# Interface edits in a minibinder against GldH

The site on the gliding motility lipoprotein GldH from Bacteroidota posed a mixed chemical problem: its strands and loops presented backbone hydrogen-bonding groups among acidic, basic and hydrophobic side chains.

Target sequence: MKHRLGLLVLLLSVWLTACDTNTVYSEYEDIEDGKWFVNHAPAFTFRIEDANQRYNVYYNLRNALSYPYYNLYLTRYLSDSSGRVIESRLDELILMDPKTGEPRGDGLGDIFDHKVLIKPNYQFPKPGQYTIRIKQYMRQNPLPDVLSVGISVEKAGK

Starting 90-residue minibinder: SLEELKERAERVKEKLEEFLEEEGFDDWELEVQPSEDRDGNPTPGYEIKLTITGDDDEELDAVIEEVGKYGSFSLEDEQTIYLFINDLFQ

Predicted starting complex, target first:
């Protein structure tokens, strides 16, 4: 009946599973041959389920070491699910220290990754599908040595 | 210079007023104001704040299209458009 050895306390802590990442969306688009033409506007479509939640929105960017500028001008267009553009912005990303030429971002070999916060603690107007289009605005066509561009959307703190 | 940016902002405001009047839109306000960051601190440049108090989606879409010809903008609360006039755009 009892006994037993009941001193067996099953202390199997269920490890983990909880992924502690708040990532809603994270994608890159490769820029063919590292040649980014002015008429090429990569588009990133994601869904917001909770419009009471705040989000951090980032550019994702990879550049080659041979990228010839210290900065990168990008225009972005945020559209809601009806297709209405609700925001159009020009951003400047600093990819290298302008005085020393030292790359910023996370480098491995000749490739540097950047994750650049562009909308901190943003509250989307409604739940639904949103699209961000990105165009290069460096006034060089094509712009060389940008290898990929993308968007990350993460839940921010409440 | 800030004075040149202010003059440009005022000229763009005049063009937007002409558009709004020519299209027959009744319920709007326009003002030029100095730029600020999220914390309310001044930044170089000017903003044109356009408030549309009607709820006509067709009117709003037409205004967004016109504003977008002049530069970067943001639509807030579905009735307020901020058009940014700064050196980065030119």

All structures and effects on binding were computed, not measured. In the starting model, F73 and L75 in binder strand 3 paired with the backbone of target S88 and I86, while binder helix 2 lay against target R84. Each round edited the running best.

Round 1. D57W with L60Y yielded a binder predicted to grip the target far less firmly than the starting design. In binder helix 2, D57 had formed a salt bridge with target R84, and L60 had packed against that arginine. The variant could not be placed reliably. Lost charge or added bulk may have been responsible, and neither edit was kept.

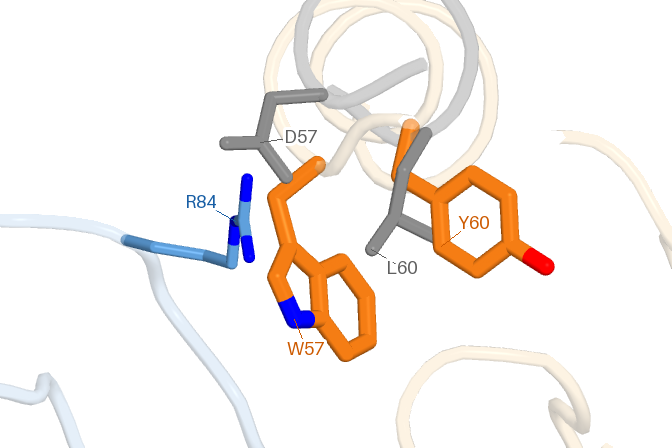
D57W and L60Y laid onto the earlier pose beside target R84, with old side chains gray, new ones orange and target residues blue. Throughout, dashed lines are the polar contacts of just the one model drawn; the text counts only contacts that most of the models share.

Round 2. For S72Q with F73H, the predicted verdict was a greatly impaired binder. Binder loop residue S72 had touched target R89 and hydrogen-bonded to the L90 backbone, while binder F73 had paired with target S88. No dependable binding mode emerged, and the two effects could not be separated. Both edits were dropped.

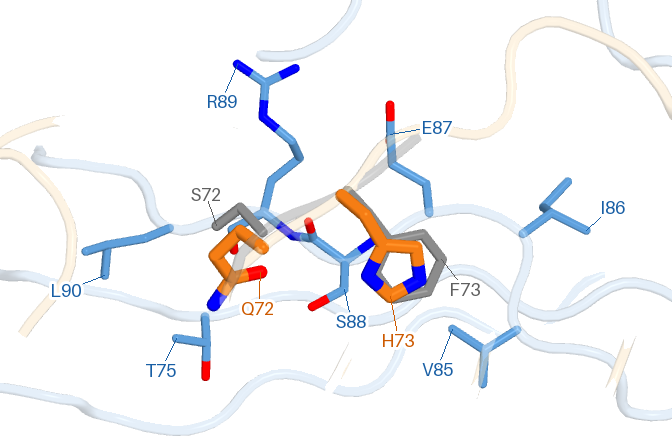
S72Q and F73H laid onto the earlier pose, near target S88, R89 and L90.

Round 3. The S72F variant was predicted to bind far more weakly and was discarded. Its placement was uncertain, but phenylalanine lacks a hydroxyl and is much larger than serine, suggesting that the space beside the target L90 backbone suited a small polar group.

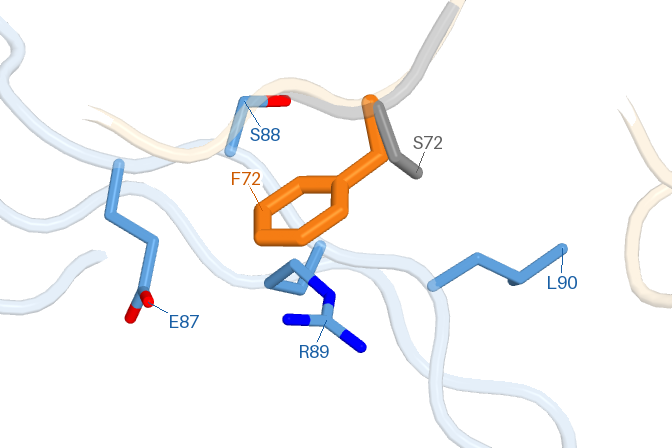
S72F laid onto the earlier pose, near target R89 and L90.

Round 4. F73W yielded a firmer predicted grip and became the running best. The tryptophan in binder strand 3 kept the backbone hydrogen bond to target S88 and extended its packing across target V85, I86 and E87. The broader ring plausibly outweighed the loss of packing between binder I64 and target R84.

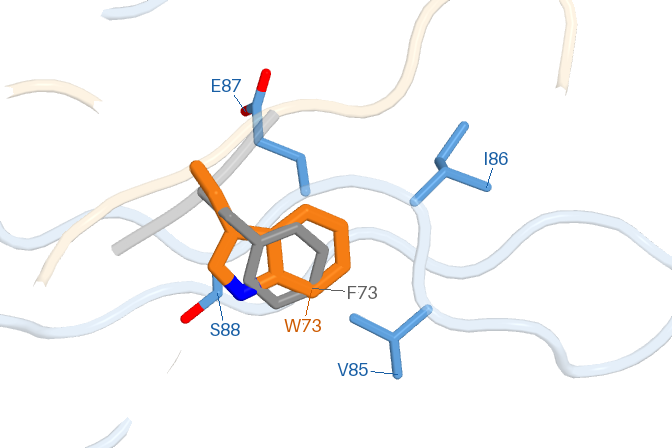
F73W beside target V85, I86, E87 and S88.

Round 5. For S72Y, the computed verdict was severe impairment, and the edit was rejected. The tyrosine lay against target T75, S88, R89 and L90, but the hydrogen bond to the L90 backbone disappeared. Wider contact apparently could not replace the close polar fit of serine.

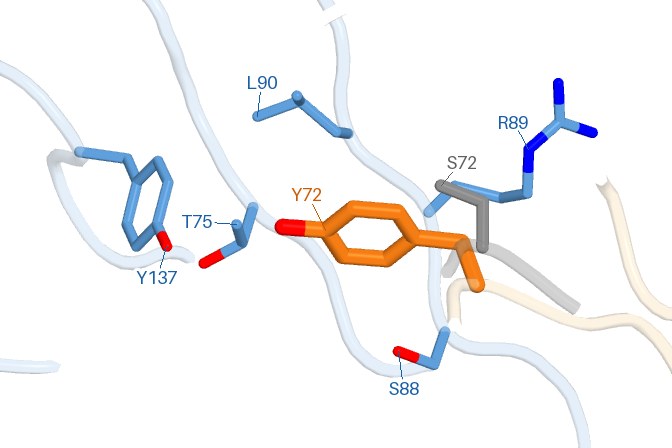
S72Y among target T75, S88, R89 and L90.

Round 6. All told, the R38V, L60D and F84W variant bound far more weakly in the prediction and was dropped. Binder loop residue R38 had hydrogen-bonded to the backbone of target P120 and N121, binder L60 had grazed target R84, and F84 in binder strand 4 had rested on target R89. Without a reliable complex, the loss could not be traced to one edit.

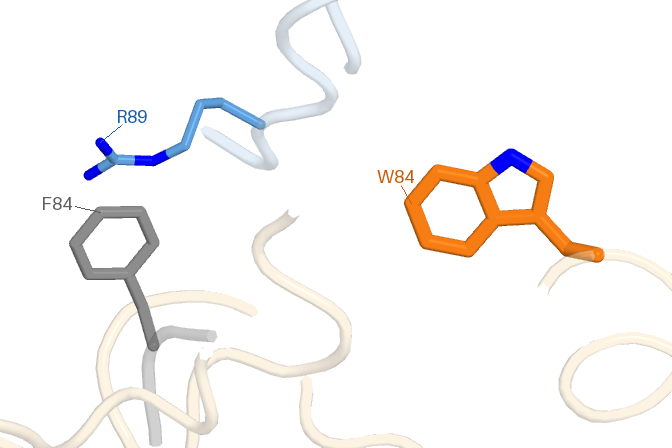
F84W laid onto the earlier pose beside target R89.

Round 7. E78W yielded a much looser predicted grip and was not retained. Binder loop residue E78 had formed a salt bridge with target K126. The variant had no trustworthy placement, so either the missing charge or the bulky ring could have been the cause.

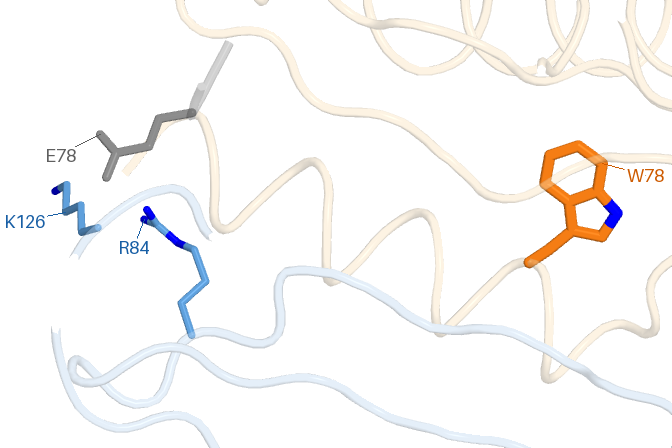
E78W laid onto the earlier pose, near target R84 and K126.

Round 8. For R38W with F89V, the predicted verdict was a roughly equivalent binder, leaving the running best unchanged. Binder W38 traded hydrogen bonds to target P120 and N121 for packing on P120, and removed a positive charge near target R54. Binder loop residue V89 still reached target L90 and Y137 but no longer Y73. These changes may have been minor or may have offset each other.

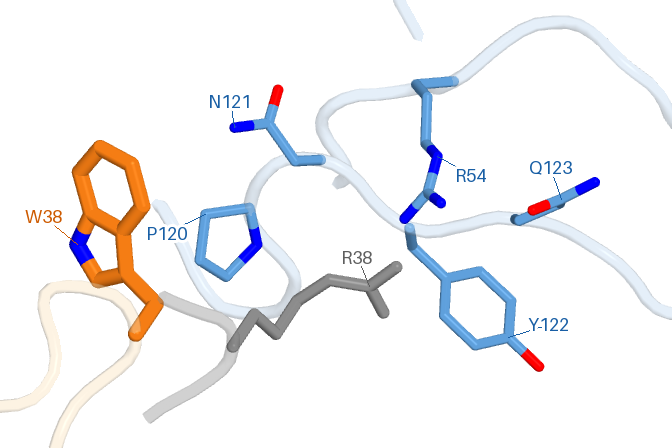
R38W near target R54, P120 and N121.

Round 9. Taken together, E23K and D39G strengthened predicted binding and were carried forward. Position 23 in binder helix 1 made no persistent target contact in either form, and loop residue G39 only brushed target P120. Elsewhere, binder L88 gained packing on target E92, and binder R38 no longer sat close to the like charge of target R54. Glycine may have let the loop resettle, although neither edit was tested alone.

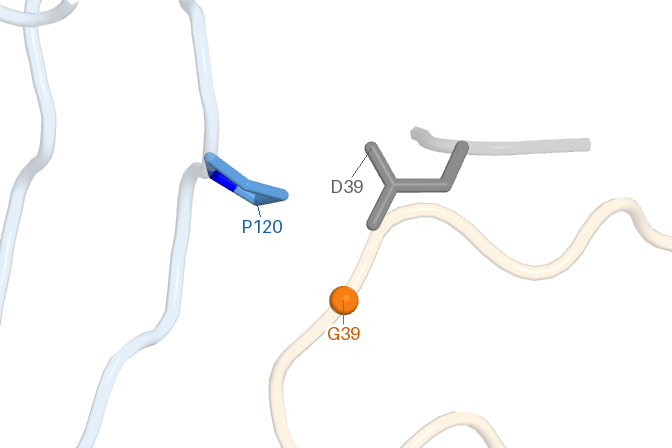
D39G near target P120, with the old binder laid onto the new pose.

Round 10. G40I yielded a binder expected to grip more firmly, and it became the running best. The binder loop glycine had scarcely reached target L117, whereas isoleucine packed against target D91, L93, V116 and I118. Covering this largely hydrophobic patch probably outweighed the packing lost by binder L88 on target D91 and E92, and by binder F89 on target Y73.

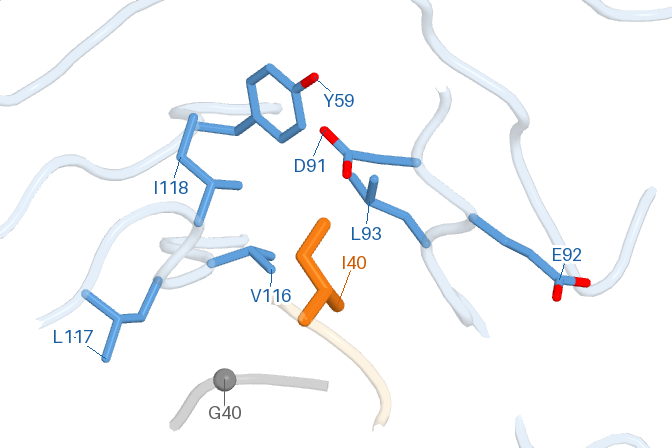
G40I beside target D91, L93, V116 and I118.

Round 11. For I40L with L88Q, the modelled verdict was an impaired binder, and both edits were dropped. Leucine at binder position 40 lost contact with target L93. Binder loop residue Q88 stayed against target L90 and added hydrogen bonds with target Y73 and L90, while binder F89 gained packing on target Y137. Altered branching at 40 or the cost of burying an amide at 88 may have outweighed those gains.

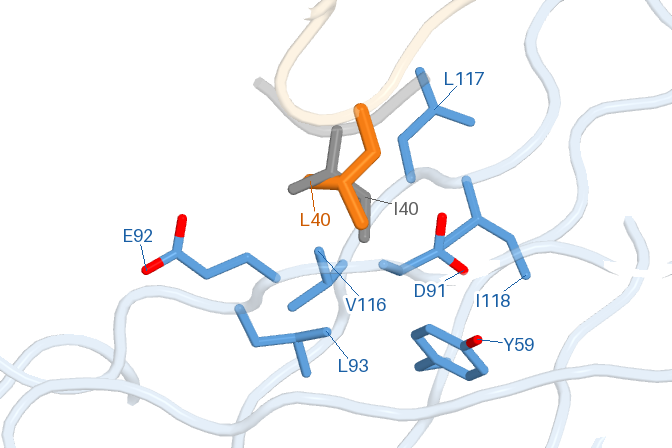
I40L beside target D91, L93, V116 and I118.

Round 12. The S74E variant was computed to bind more weakly and was set aside. S74 in binder strand 3 had packed against target E87 and hydrogen-bonded to it. Glutamate replaced that pairing with two neighbouring negative charges, which probably repelled each other.

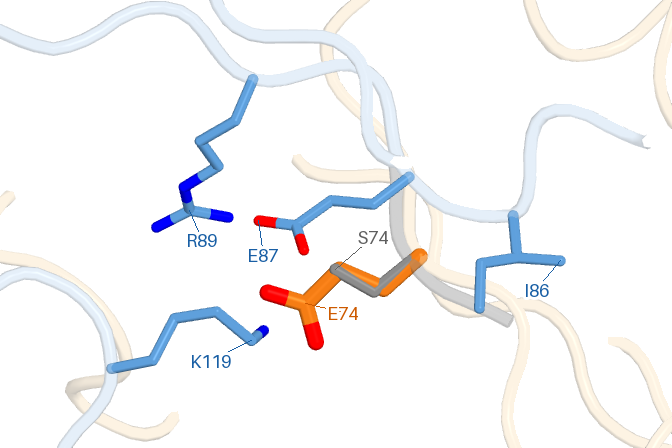
S74E near target I86, E87, R89 and K119.

Round 13. D57N with E78V yielded a far weaker predicted grip and was rejected. Binder D57 had only skimmed target R84 at this stage, while binder E78 had bridged to target K126. With both acids neutralized, the binder sat differently and neither new residue held a lasting contact. The charges may have helped to orient it.

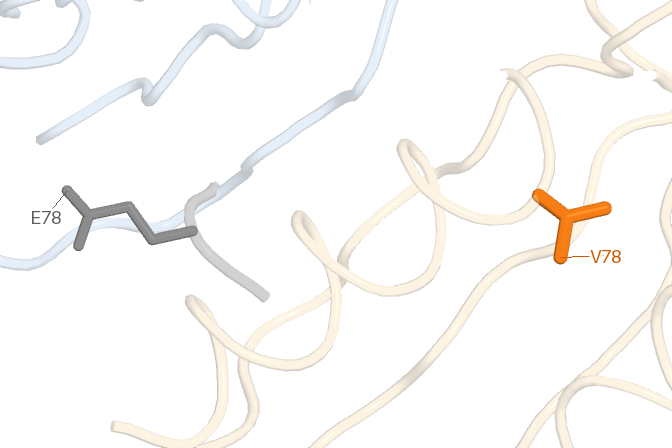
E78V, with the old binder laid onto the new pose and no target residue close enough to draw.

Round 14. For P42N, T43E and I52R, the predicted verdict was an improved binder, and all three were kept. Binder positions 42, in a loop, and 52, in strand 2, made no consistent target contact before or after, and binder E43 brought a like charge near target E92. The edited residues' contacts therefore did not explain the gain. A loop rearrangement may have contributed, since binder D37 acquired a salt bridge with target R89, although binder E78 lost its bridge to target K126.

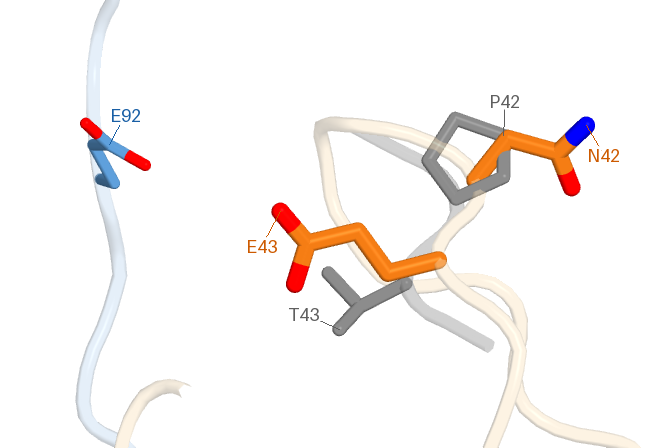
P42N and T43E near target E92.

Round 15. The W73H variant bound far more weakly in the model and was discarded. Binder W73 had covered target V85 through S88, whereas the histidine variant could not be positioned with confidence. Consistent with round 2, a smaller, more polar ring appeared unsuited to this strand position.

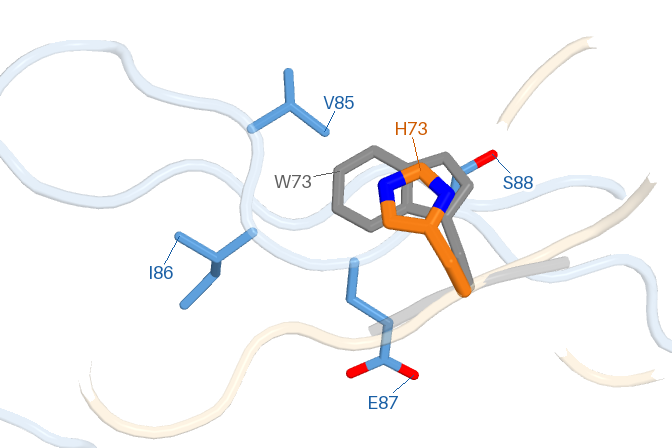
W73H laid onto the earlier pose beside target V85 through S88.

Round 16. N41R with I64P yielded a much less firm predicted grip, and neither was kept. Binder loop residue N41 had hydrogen-bonded to the backbone of target E92, and binder I64 had lightly touched target R84. No reliable complex emerged. Arginine may have been too long for that backbone contact, or proline may have disrupted helix 2.

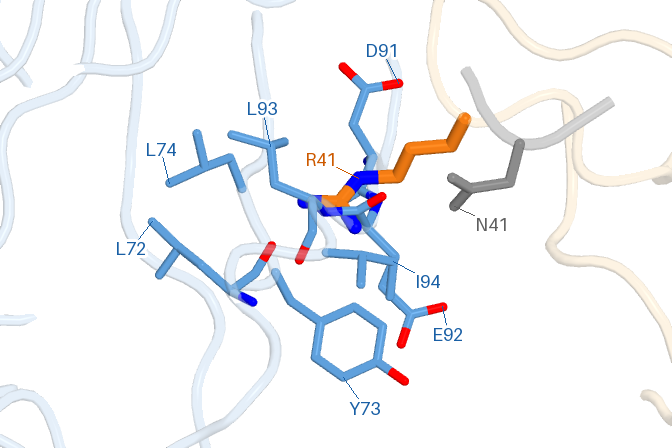
N41R laid onto the earlier pose, near target Y73, E92 and L93.

Round 17. For A62E with W73F, the computed verdict was an improved binder, which became the running best. The restored phenylalanine kept the backbone bond to target S88 and packing on E87 and S88, but gave up V85 and I86. Position 62 in binder helix 2 had no stable target contact either way. New contacts linked the binder D37 backbone to target R89, binder N41 to target E92, and binder L60 to target R84. Given round 4, the preferred ring may have depended on its surroundings, or A62E may have supplied the gain.

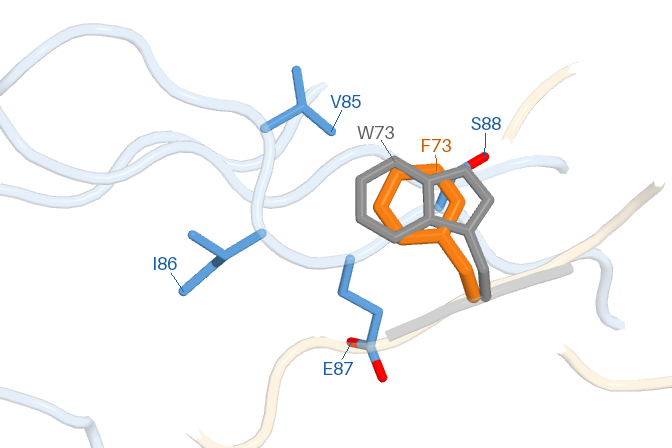
W73F beside target V85, I86, E87 and S88.

Round 18. All told, the D57T, D61R and F89M variant was predicted to bind more weakly and was not adopted. Both salt bridges from binder helix 2 to target R84 vanished, and binder M89 retained target L90 and Y137 but lost Y73. Packing of binder N41 on target E92 and binder L60 on target R84 also lapsed. Lost charge pairing was a plausible cause, though it was not isolated.

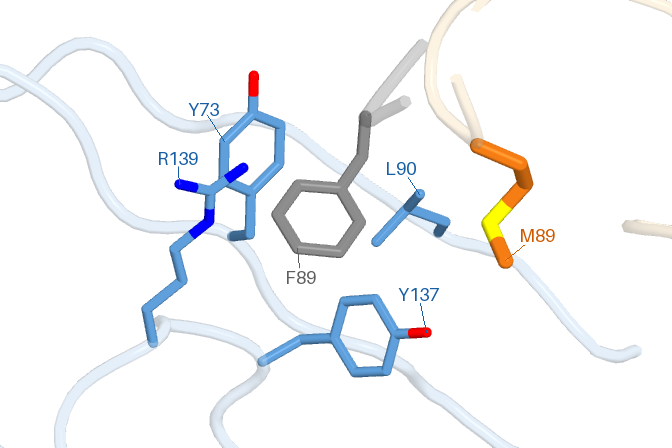
F89M near target Y73, L90, Y137 and R139.

The best design overall came from round 17 and carried E23K, D39G, G40I, P42N, T43E, I52R and A62E. Its interface was modelled with confidence, and its predicted binding was far better than at the start.

Final sequence: SLEELKERAERVKEKLEEFLEEKGFDDWELEVQPSEDRGINNEPGYEIKLTRTGDDDEELDEVIEEVGKYGSFSLEDEQTIYLFINDLFQ

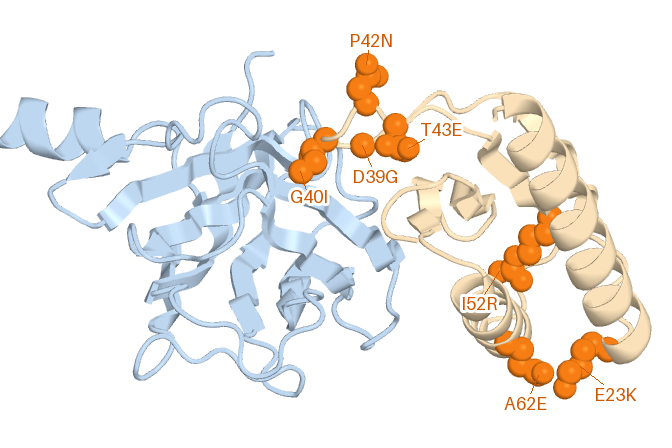
The final complex, with the target pale blue, the binder pale orange and side chains that differ from the start as orange spheres.

The predictions favored a binder strand paired with target I86 and S88 through L75 and a hydrophobic aromatic, phenylalanine or tryptophan, at 73. Binder serines at 72 and 74 suited the target L90 backbone and E87, respectively, and isoleucine at binder position 40 suited the patch around target L93 and I118.

Other preferences rested mainly on combined edits and the final model. Binder acids D57, D61 and E78 surrounded target R84, with binder L60 and I64 packed alongside. Binder D37 and F84 engaged target R89, binder N41 bonded to the target E92 backbone, and hydrophobic binder residues L88 and F89 together covered target Y73, L90 and Y137. In the binder, the predictions disfavored aromatics at 72, histidine at 73, glutamate at 74, and variants that removed the acids facing target R84.